# Antibody Fv replacements against a Micromonospora anti-sigma factor antagonist

The target was an anti-sigma factor antagonist from an unclassified Micromonospora.

Target sequence (residues cited without a prefix): MGQHGDRLHIQLDVRDEMTEVRVVGEIDVASVGELRAALWAAPARPVLRVDLSGVRLLSAAGVRTLLAARLRVRARGGELVLADPDPVVARVLRVTGVHRVVPVQVGGVPAACRRSDLVACA

Starting Fv (heavy chain H: and light chain L:, each numbered sequentially): VH: QVQLVQSGAEVKKPGSSVKVSCRASGGSFRNSTISWVRQAPGQGLEWMGGISRSTGYPHYAQKFQGRVTITADASTSTAYMELSSLRSEDTAVYYCARERVVSDYGGYDLVFAFDYWGQGTLVTVSS VL: AIRMTQSPSSVSASVGDRVTITCRASQSIDDDLAWYQQKPGKAPKLLIYSASRLQSGVPSRFSGSGSGTDFTLTISSLQPEDFATYYCQQDYDGPLTFGPGTKVDIK

The predicted pose of the binder on its target:
């Protein structure tokens, strides 16, 4: 087994309106358990935001884990949001269709809130 | 404004290597890659690979795997493309270009584009 | 790899003409299609992204349409500065690939 934790590093920042999960490294079969543990440990908040800016690899196992987390977050009354993937990871989200059911935000704050029409922010 | 400035033209012999630089300035390169695209004389555009500006991790077109190395130096905001074992058919203009992803439609649409290009670097391979 | 084709390979037209260039992908790429203009000796310039969205600073006579496998770039009234080669490019899956280009010559 490779060095545990060196492949994936995860930090939680819990706030009143959201929990942010910052992920750095490779999300693959060997590391995805750490991602799942972090997402499941997050307390219920209106938003669970997963910052992907440090992710250099997103495997099918990672995609399945994000989709499972979406279901759990929605069952608890919240929304899962993915943030700041580079084009490589963003293309995985596009090709697998994750982006059609989980909003992907670029530029830190969800793009819907940059406009005065808050109805479009969903 | 975003600007990509490349190193100057090079003349190389077959079997040698070339390393082209691309310095990025102006604006944010977060959520982007610097990609390398070449154009042989009178020919179209061919993507070679790129490097993520957020992770520093490179990716390559299969055709160039093993001959191309793409790196970046964050301290100078410069990306590099090195092509080894040069042949006459590698004579081309080599461009760097920024590919970025943007979200739209409340986050449910991902849009990709090469929005800024370097000026190009002519590499001539001749004996 | 996703193969991109373009038609026609070249066209000669008069100032004021409507010019239509088509691009076809070997598989569905949704709307992940960009169009670039390249003038001799210059780098490509982005015109259209996401099949139909006009890049900032690009004249409104340029428009794009299509989805899936068939895409069109239209120049509604050709101007002298539109002499260039036009490339489509898919950004759906790696390796990223370009069409072979369509050269537009002004009569």
């Amino acid at each position: 087994m490779g060095q545990h934790g060196d492949r994936l590093h995860i930090q939680l920042d819990v706030r009143d309106e959201m929990t942010e999960v910052r992920v750095v490294g490779e999300i693959d079969v060997a590391s995805v358990g750490e991602l799942r543990a972090a997402l499941w440990a997050a307390p219920a908040r209106p938003v669970l935001r997963v910052d992907l800016s440090g992710v250099r690899l997103l495997s099918a196992a990672g995609v399945r884990t994000l989709l499972a987390a979406r279901l759990r977050v929605r069952a608890r009354g919240g929304e899962l949001v993915l943030a700041d993937p580079d084009p490589v990871v963003a293309r995985v989200l596009r090709v697998t269709g994750v982006h059609r059911v989980v909003p992907v935000q670029v530029g830190g704050v969800p793009a819907a809130c940059r406009r005065s029409d808050l109805v479009a922010c969903a | 404004q975003v600007q990509l400035v490349q190193s100057g033209a090079e003349v190389k012999k077959p079997g040698s290597s070339v390393k082209v630089s691309c310095r990025a300035s102006g604006g944010s390169f977060r959520n982007s890659t610097i990609s390398w695209v070449r154009q042989a004389p009178g020919q179209g555009l061919e993507w070679m690979g790129g490097i993520s500006r957020s992770t520093g991790y490179p990716h390559y077109a299969q055709k160039f795997q093993g001959r191309v190395t793409i790196t970046a130096d964050a301290s100078t905001s410069t990306a590099y493309m090195e092509l080894s074992s040069l042949r006459s058919e590698d004579t081309a203009v080599y461009y760097c270009a920024r590919e970025r992803v943007v979200s739209d439609y409340g986050g449910y649409d991902l849009v990709f584009a090469f929005d800024y290009w370097g000026q190009g670097t002519l590499v001539t391979v001749s004996s | 790899a996703i193969r991109m084709t373009q038609s026609p390979s070249s066209v000669s037209a008069s100032v004021g003409d409507r010019v239509t260039i088509t691009c076809r992908a070997s598989q569905s790429i949704d709307d992940d299609l960009a169009w670039y203009q390249q003038k001799p000796g210059k780098a490509p310039k982005l015109l259209i992204y996401s099949a139909s969205r006009l890049q900032s600073g690009v004249p409104s006579r340029f428009s794009g349409s299509g989805s899936g496998t068939d895409f069109t770039l239209t120049i509604s009234s050709l101007q002298p500065e539109d002499f260039a080669t036009y490339y489509c490019q898919q950004d759906y899956d790696g390796p990223l690939t370009f069409g072979p280009g369509t050269k537009v010559d002004i009569k």

All structures and binding effects described here were predicted by computer, not measured in a laboratory.

## H:E99Q, H:V102M and L:D93S

In CDR-H3, H:E99 lay against P87 and formed a salt bridge with R91, while H:V102 grazed V106. L:D93 in CDR-L3 only brushed R91. With all three replaced, computed binding went down, and the starting design remained the running best.

H:Q99 kept P87 but lost the salt bridge, H:M102 had no steady partner, and L:S93 still brushed R91. Removing negative charge near an arginine was a plausible cause, though no replacement was isolated.

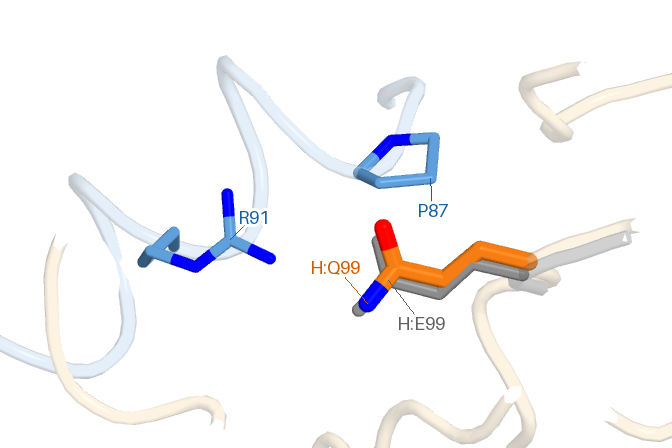
H:E99Q beside P87 and R91, with the old side chain gray, the new one orange and target residues blue. In every panel, a dashed line is a polar contact in that particular model; the text goes by what most predictions agree on, which may be fewer bonds.

## L:D32W

L:D32 in CDR-L1 rested against R94 and formed a salt bridge with it. Tryptophan here made the modelled interaction stronger, and this mutant became the running best.

L:W32 covered both R94 and V95, and H:L110 and L:D91 gained backbone hydrogen bonds to R94. Salt bridges disappeared, including those from H:D109 and L:D31 to R94 and from L:D91 to R91. A broad ring covering the arginine and the neighbouring valine was apparently worth more than those charge pairs.

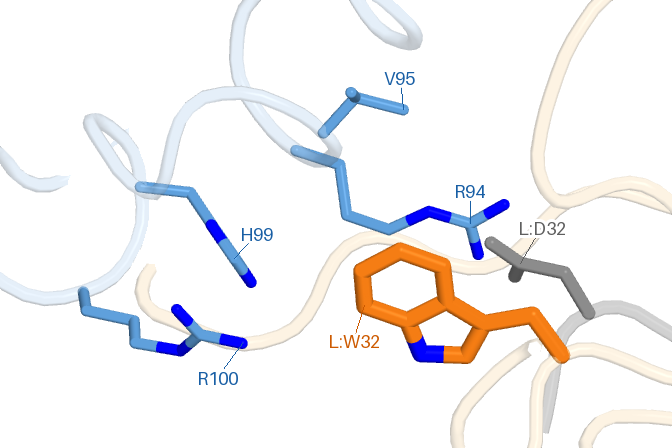
L:D32W with target residues R94, V95, H99 and R100.

## H:Y108R

The ring of H:Y108 in CDR-H3 lay across R100, V101 and P103. Computed binding fell with arginine in its place, so the replacement was not kept.

H:R108 hydrogen-bonded to the backbone of R100 but gave up the packing. This patch probably suited a flat ring better than a flexible, positively charged chain.

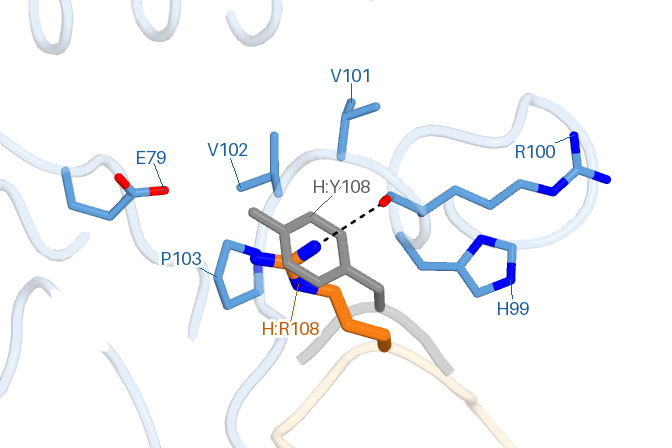
H:Y108R beside the target stretch from H99 to P103.

## H:S52E, H:D104E and H:F112I

H:S52 in CDR-H2 touched and hydrogen-bonded to D86. In CDR-H3, H:D104 had no steady partner, while H:F112 sat against P87, A90, R91 and R94. The modelled interaction became much weaker, and the running best stood.

No reliable binding pose emerged, so new contacts could not be read. Glutamate may have crowded and repelled D86, or the branched isoleucine may have fitted the helix poorly.

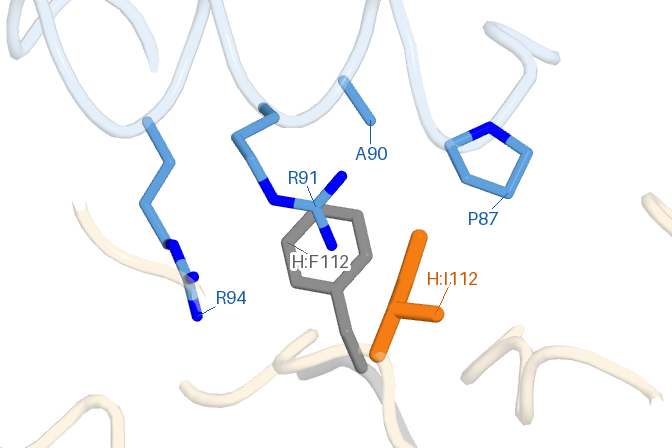
H:F112I laid onto the earlier design's pose, with P87, A90, R91 and R94.

## H:R100G, L:D93S and L:G94S

H:R100 in CDR-H3 touched C121, while L:D93 and L:G94 only skimmed R91. This combination sent computed binding down and was dropped.

H:G100 and L:S94 had no steady partners, and L:S93 still skimmed R91. Beyond the loss of C121, the contacts explained little. Adding glycine to one loop and removing it from another may have altered their shapes.

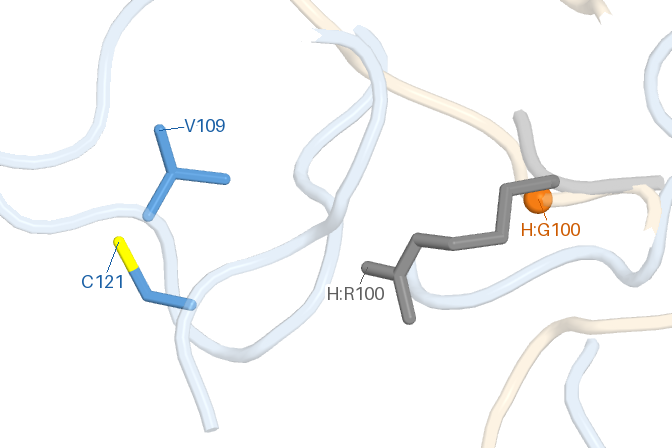
H:R100G with target residues V109 and C121.

## H:G107D, H:F112L and L:Y92R

H:G107 made a backbone-to-backbone hydrogen bond with V104, H:F112 lay against P87, A90, R91 and R94, and L:Y92 in CDR-L3 touched V95. Computed binding went up, and all three replacements joined L:W32 in the running best.

H:D107 kept the backbone bond and added packing against P103. H:L112 held P87, R91 and R94 but not A90, and L:R92 still touched V95. Nearby, H:L110 reached L93 and H:V101 reached D86, while H:S103 lost its bond to V104. CDR-H3 may have settled more snugly against the helix, but no single replacement could take the credit.

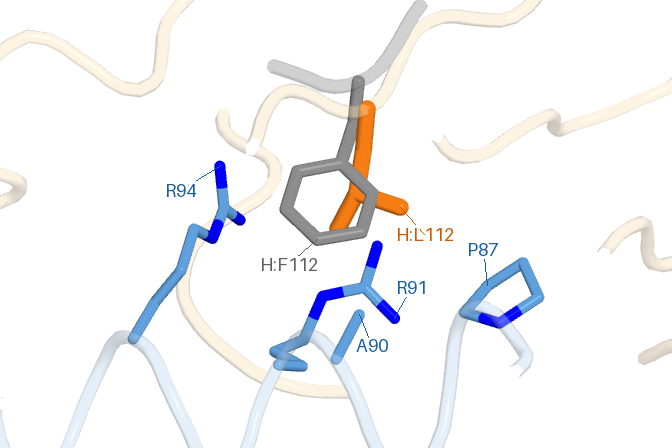
H:F112L with target residues P87, A90, R91 and R94.

## H:R30S, H:D107G and L:R92Y

H:R30 in CDR-H1 now formed a salt bridge with D84, H:D107 engaged P103 and V104, and L:R92 touched V95. The mutant's modelled interaction was far weaker, leaving the running best unchanged.

H:S30 lost D84, and H:G107 kept the V104 bond but not the P103 packing. L:Y92 still met V95, whereas L:W32 no longer did. These losses probably outweighed gains elsewhere, including a restored salt bridge from L:D91 to R91.

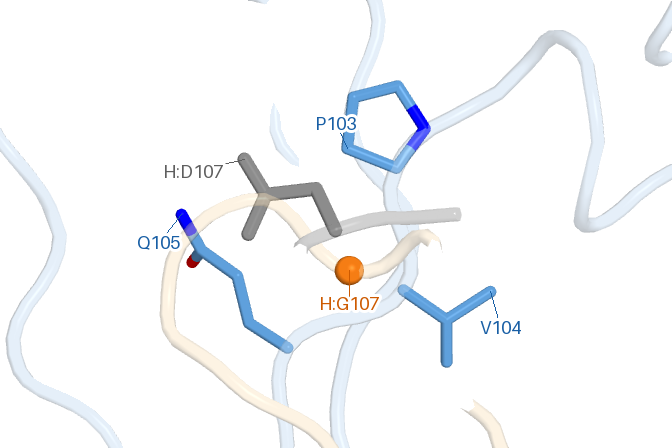
H:D107G with target residues P103, V104 and Q105.

## H:E99Y

H:E99 still rested on P87 and paired with the charge of R91. Tyrosine drove computed binding sharply down and was not carried forward.

H:Y99 kept P87 and hydrogen-bonded to R91, but the salt bridge was gone. H:D107 also lost P103 and V104, suggesting that the bulky ring disturbed the loop. Together with the earlier glutamine mutant, this pointed to a need for negative charge here.

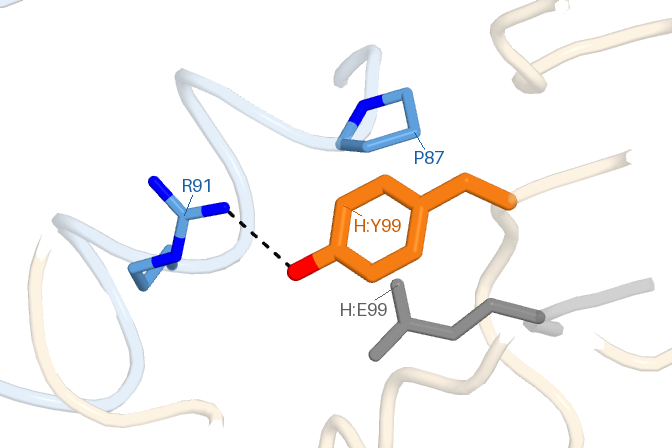
H:E99Y with target residues P87 and R91.

## H:N31Y, L:W32D and L:D93T

H:N31 in CDR-H1 touched and hydrogen-bonded to D84, L:W32 covered R94 and V95, and L:D93 grazed R91 and V95. The modelled interaction weakened, and the running best stayed in place.

H:Y31 spread over D84, V106 and G107 without the hydrogen bond. L:D32 regained its R94 salt bridge but lost V95, and L:T93 changed little. The H:R30 salt bridge and the H:D107 contacts also vanished. The result fitted the earlier preference for L:W32, though the other replacements may have contributed.

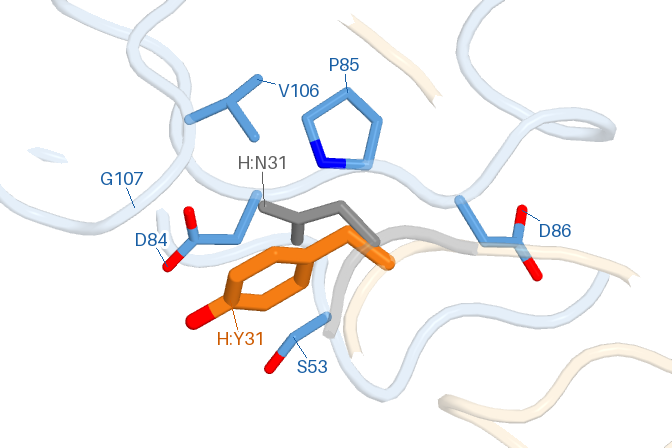
H:N31Y with target residues S53, D84, P85, D86, V106 and G107.

## H:S54D, H:D107T and H:Y108L

H:S54 in CDR-H2 lightly touched S53 and D86, H:D107 held P103 and V104, and H:Y108 covered R100 through P103. Computed binding dropped, so none of these replacements was retained.

H:D54 remained peripheral, H:T107 had no steady contact, and H:L108 only brushed H99 and R100. Losing this part of the CDR-H3 grip was the likeliest cause, and a hydrophobic side chain alone did not reproduce the tyrosine's coverage.

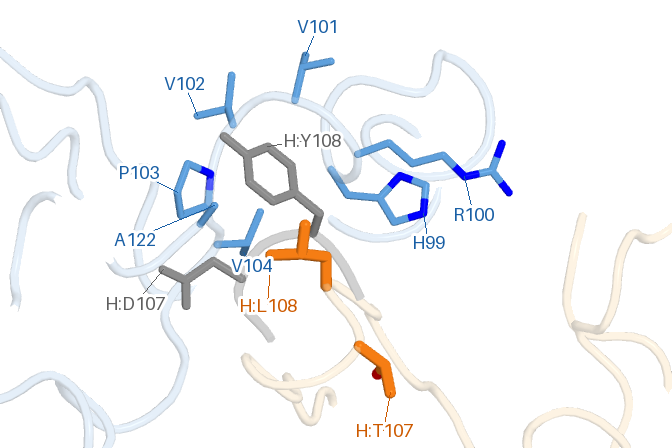
H:Y108L and H:D107T beside the target stretch from H99 to V104.

## H:N31T, H:S52L and L:D91L

H:N31 hydrogen-bonded to D84, and H:S52 to D86. L:D91 in CDR-L3 made backbone hydrogen bonds with R91 and R94, plus a salt bridge with R94. Replacing them weakened the modelled interaction greatly, and the mutant was set aside.

Its placement on the target was too uncertain to interpret. Leucine side chains could supply neither the serine's hydrogen bond nor the aspartate's charge, so several polar anchors were probably lost together.

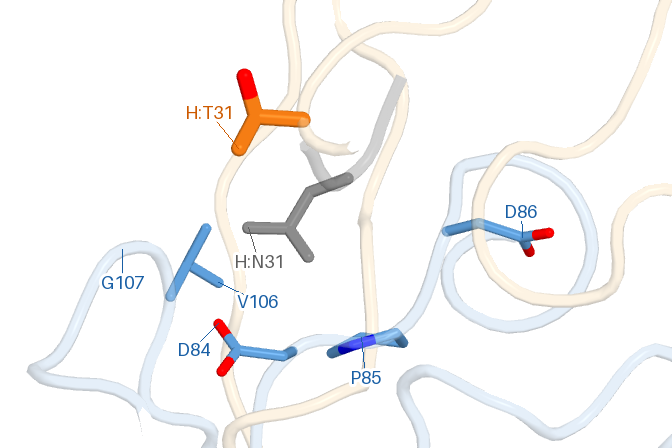
H:N31T laid onto the earlier design's pose, near D84, P85, D86, V106 and G107.

## H:S54Q, H:Y108K and L:R92N

H:S54 skimmed S53 and D86, H:Y108 lay over R100 through P103, and L:R92 touched V95. Computed binding fell steeply, and the running best was retained.

The Fv adopted a different pose. H:K108 had no steady partner, H:Q54 grazed A60, R64, V95 and T96, and L:N92 made a backbone hydrogen bond with R94. Losing the ring may have helped release the original pose, but the rearrangement obscured individual effects.

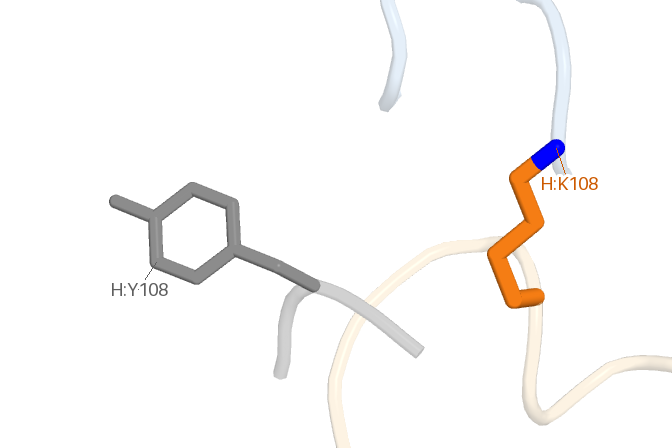
H:Y108K with the old binder laid onto the new pose and no target residue close enough to draw.

## H:N31Y, H:T55S and L:R92Y

H:N31 hydrogen-bonded to D84, H:T55 in CDR-H2 rested on G54 and R56, and L:R92 met V95. The modelled interaction came out much weaker, so this set was discarded.

H:Y31 touched D84, V106 and G107, H:S55 kept only R56, and L:Y92 retained V95. As in the other H:N31Y mutant, the H:R30 salt bridge and the H:D107 contacts disappeared, suggesting that the ring displaced useful interactions. L:R92Y had also featured in an earlier large drop, though its contacts did not explain why.

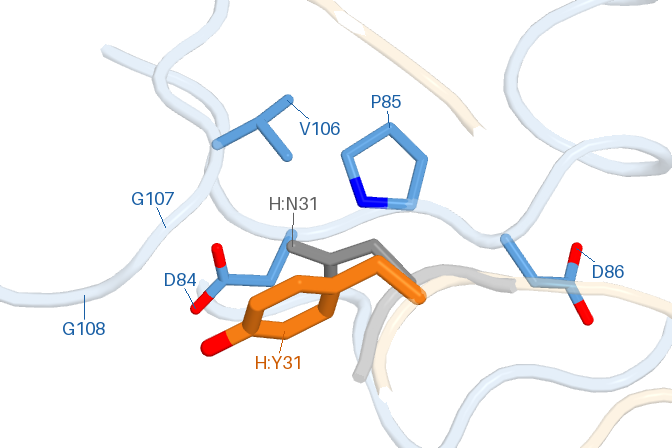
H:N31Y beside target residues D84 to D86 and V106 to G108.

## H:R30S, H:S52R and H:Y108E

H:R30 paired with D84, H:S52 hydrogen-bonded to D86, and H:Y108 covered R100 through P103. Computed binding went down by a wide margin, and the running best held.

H:R52 formed a salt bridge with D86 and a hydrogen bond to the S53 backbone, but the pose shifted. H:S30 lost D84, H:E108 only grazed H99 and P103, and H:D107 lost its contacts. Every larger residue tried at H:52 had accompanied a shifted or uncertain pose, hinting at limited room, although none was tested alone.

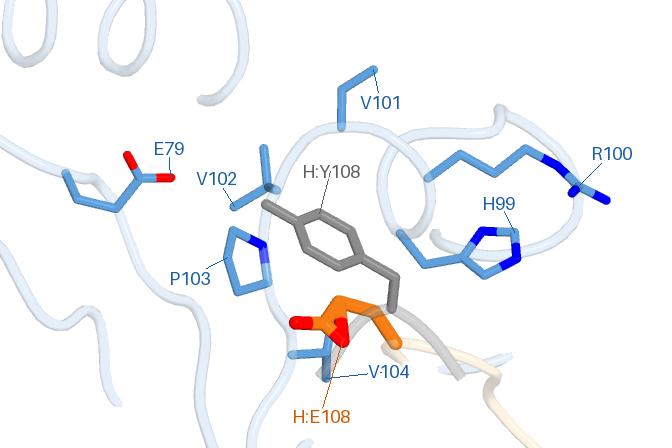
H:Y108E with E79 and the target stretch from H99 to V104.

## L:D93G

L:D93 made only glancing contact with R91 and V95. With glycine there, the modelled interaction got weaker, and the aspartate stayed.

L:G93 still brushed R91, and H:L110 gained a backbone hydrogen bond to R94, so the contacts did not explain the drop. Like the serine and threonine tried earlier, glycine removed a negative charge that may have complemented nearby target arginines.

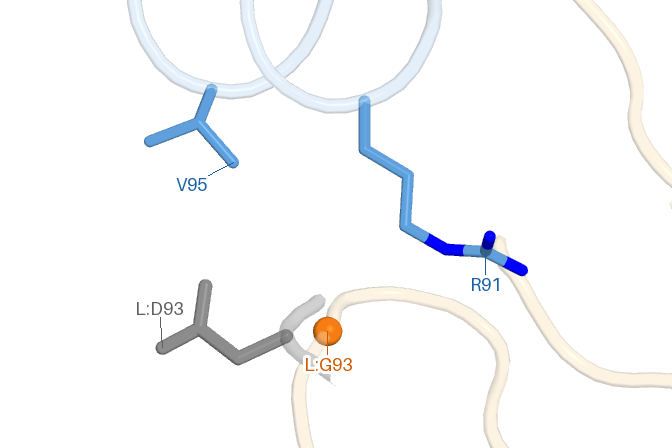
L:D93G with target residues R91 and V95.

## The best design and what the target wanted

The overall best carried L:D32W, H:G107D, H:F112L and L:Y92R. Its predicted interface was confident, and its modelled interaction was stronger than that of the starting design.

Final sequence: VH: QVQLVQSGAEVKKPGSSVKVSCRASGGSFRNSTISWVRQAPGQGLEWMGGISRSTGYPHYAQKFQGRVTITADASTSTAYMELSSLRSEDTAVYYCARERVVSDYGDYDLVLAFDYWGQGTLVTVSS VL: AIRMTQSPSSVSASVGDRVTITCRASQSIDDWLAWYQQKPGKAPKLLIYSASRLQSGVPSRFSGSGSGTDFTLTISSLQPEDFATYYCQQDRDGPLTFGPGTKVDIK

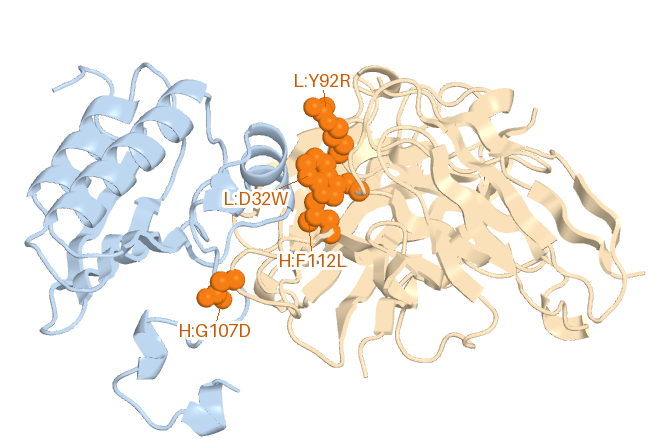
The final complex, with the target pale blue, the binder pale orange and side chains differing from the start as orange spheres.

Along the target's P87 to V95 helix, the predictions favored hydrophobic coverage with well-placed acids. H:V101, H:L110 and H:L112 packed against it, and L:W32 covered R94 and V95. H:E99 supplied the negative charge for R91, L:D91 paired with R94, and peripheral L:D93 also seemed best left acidic.

On the R100 to V104 stretch, they favored the aromatic H:Y108 beside the backbone bond and packing of H:D107. Around D84 and D86, the best design kept positively charged H:R30 and the small hydrogen-bonding residues H:N31 and H:S52. These preferences, apart from that for H:Y108, rested on combined replacements and were less certain, as was the preference for L:R92.

The predictions argued against removing the charge at H:99, losing the rings at H:108 or L:32, and probably adding bulk at H:31 or H:52. A new salt bridge or hydrogen bond tended not to raise computed binding when it came at the cost of packing on the helix or the neighbouring loop.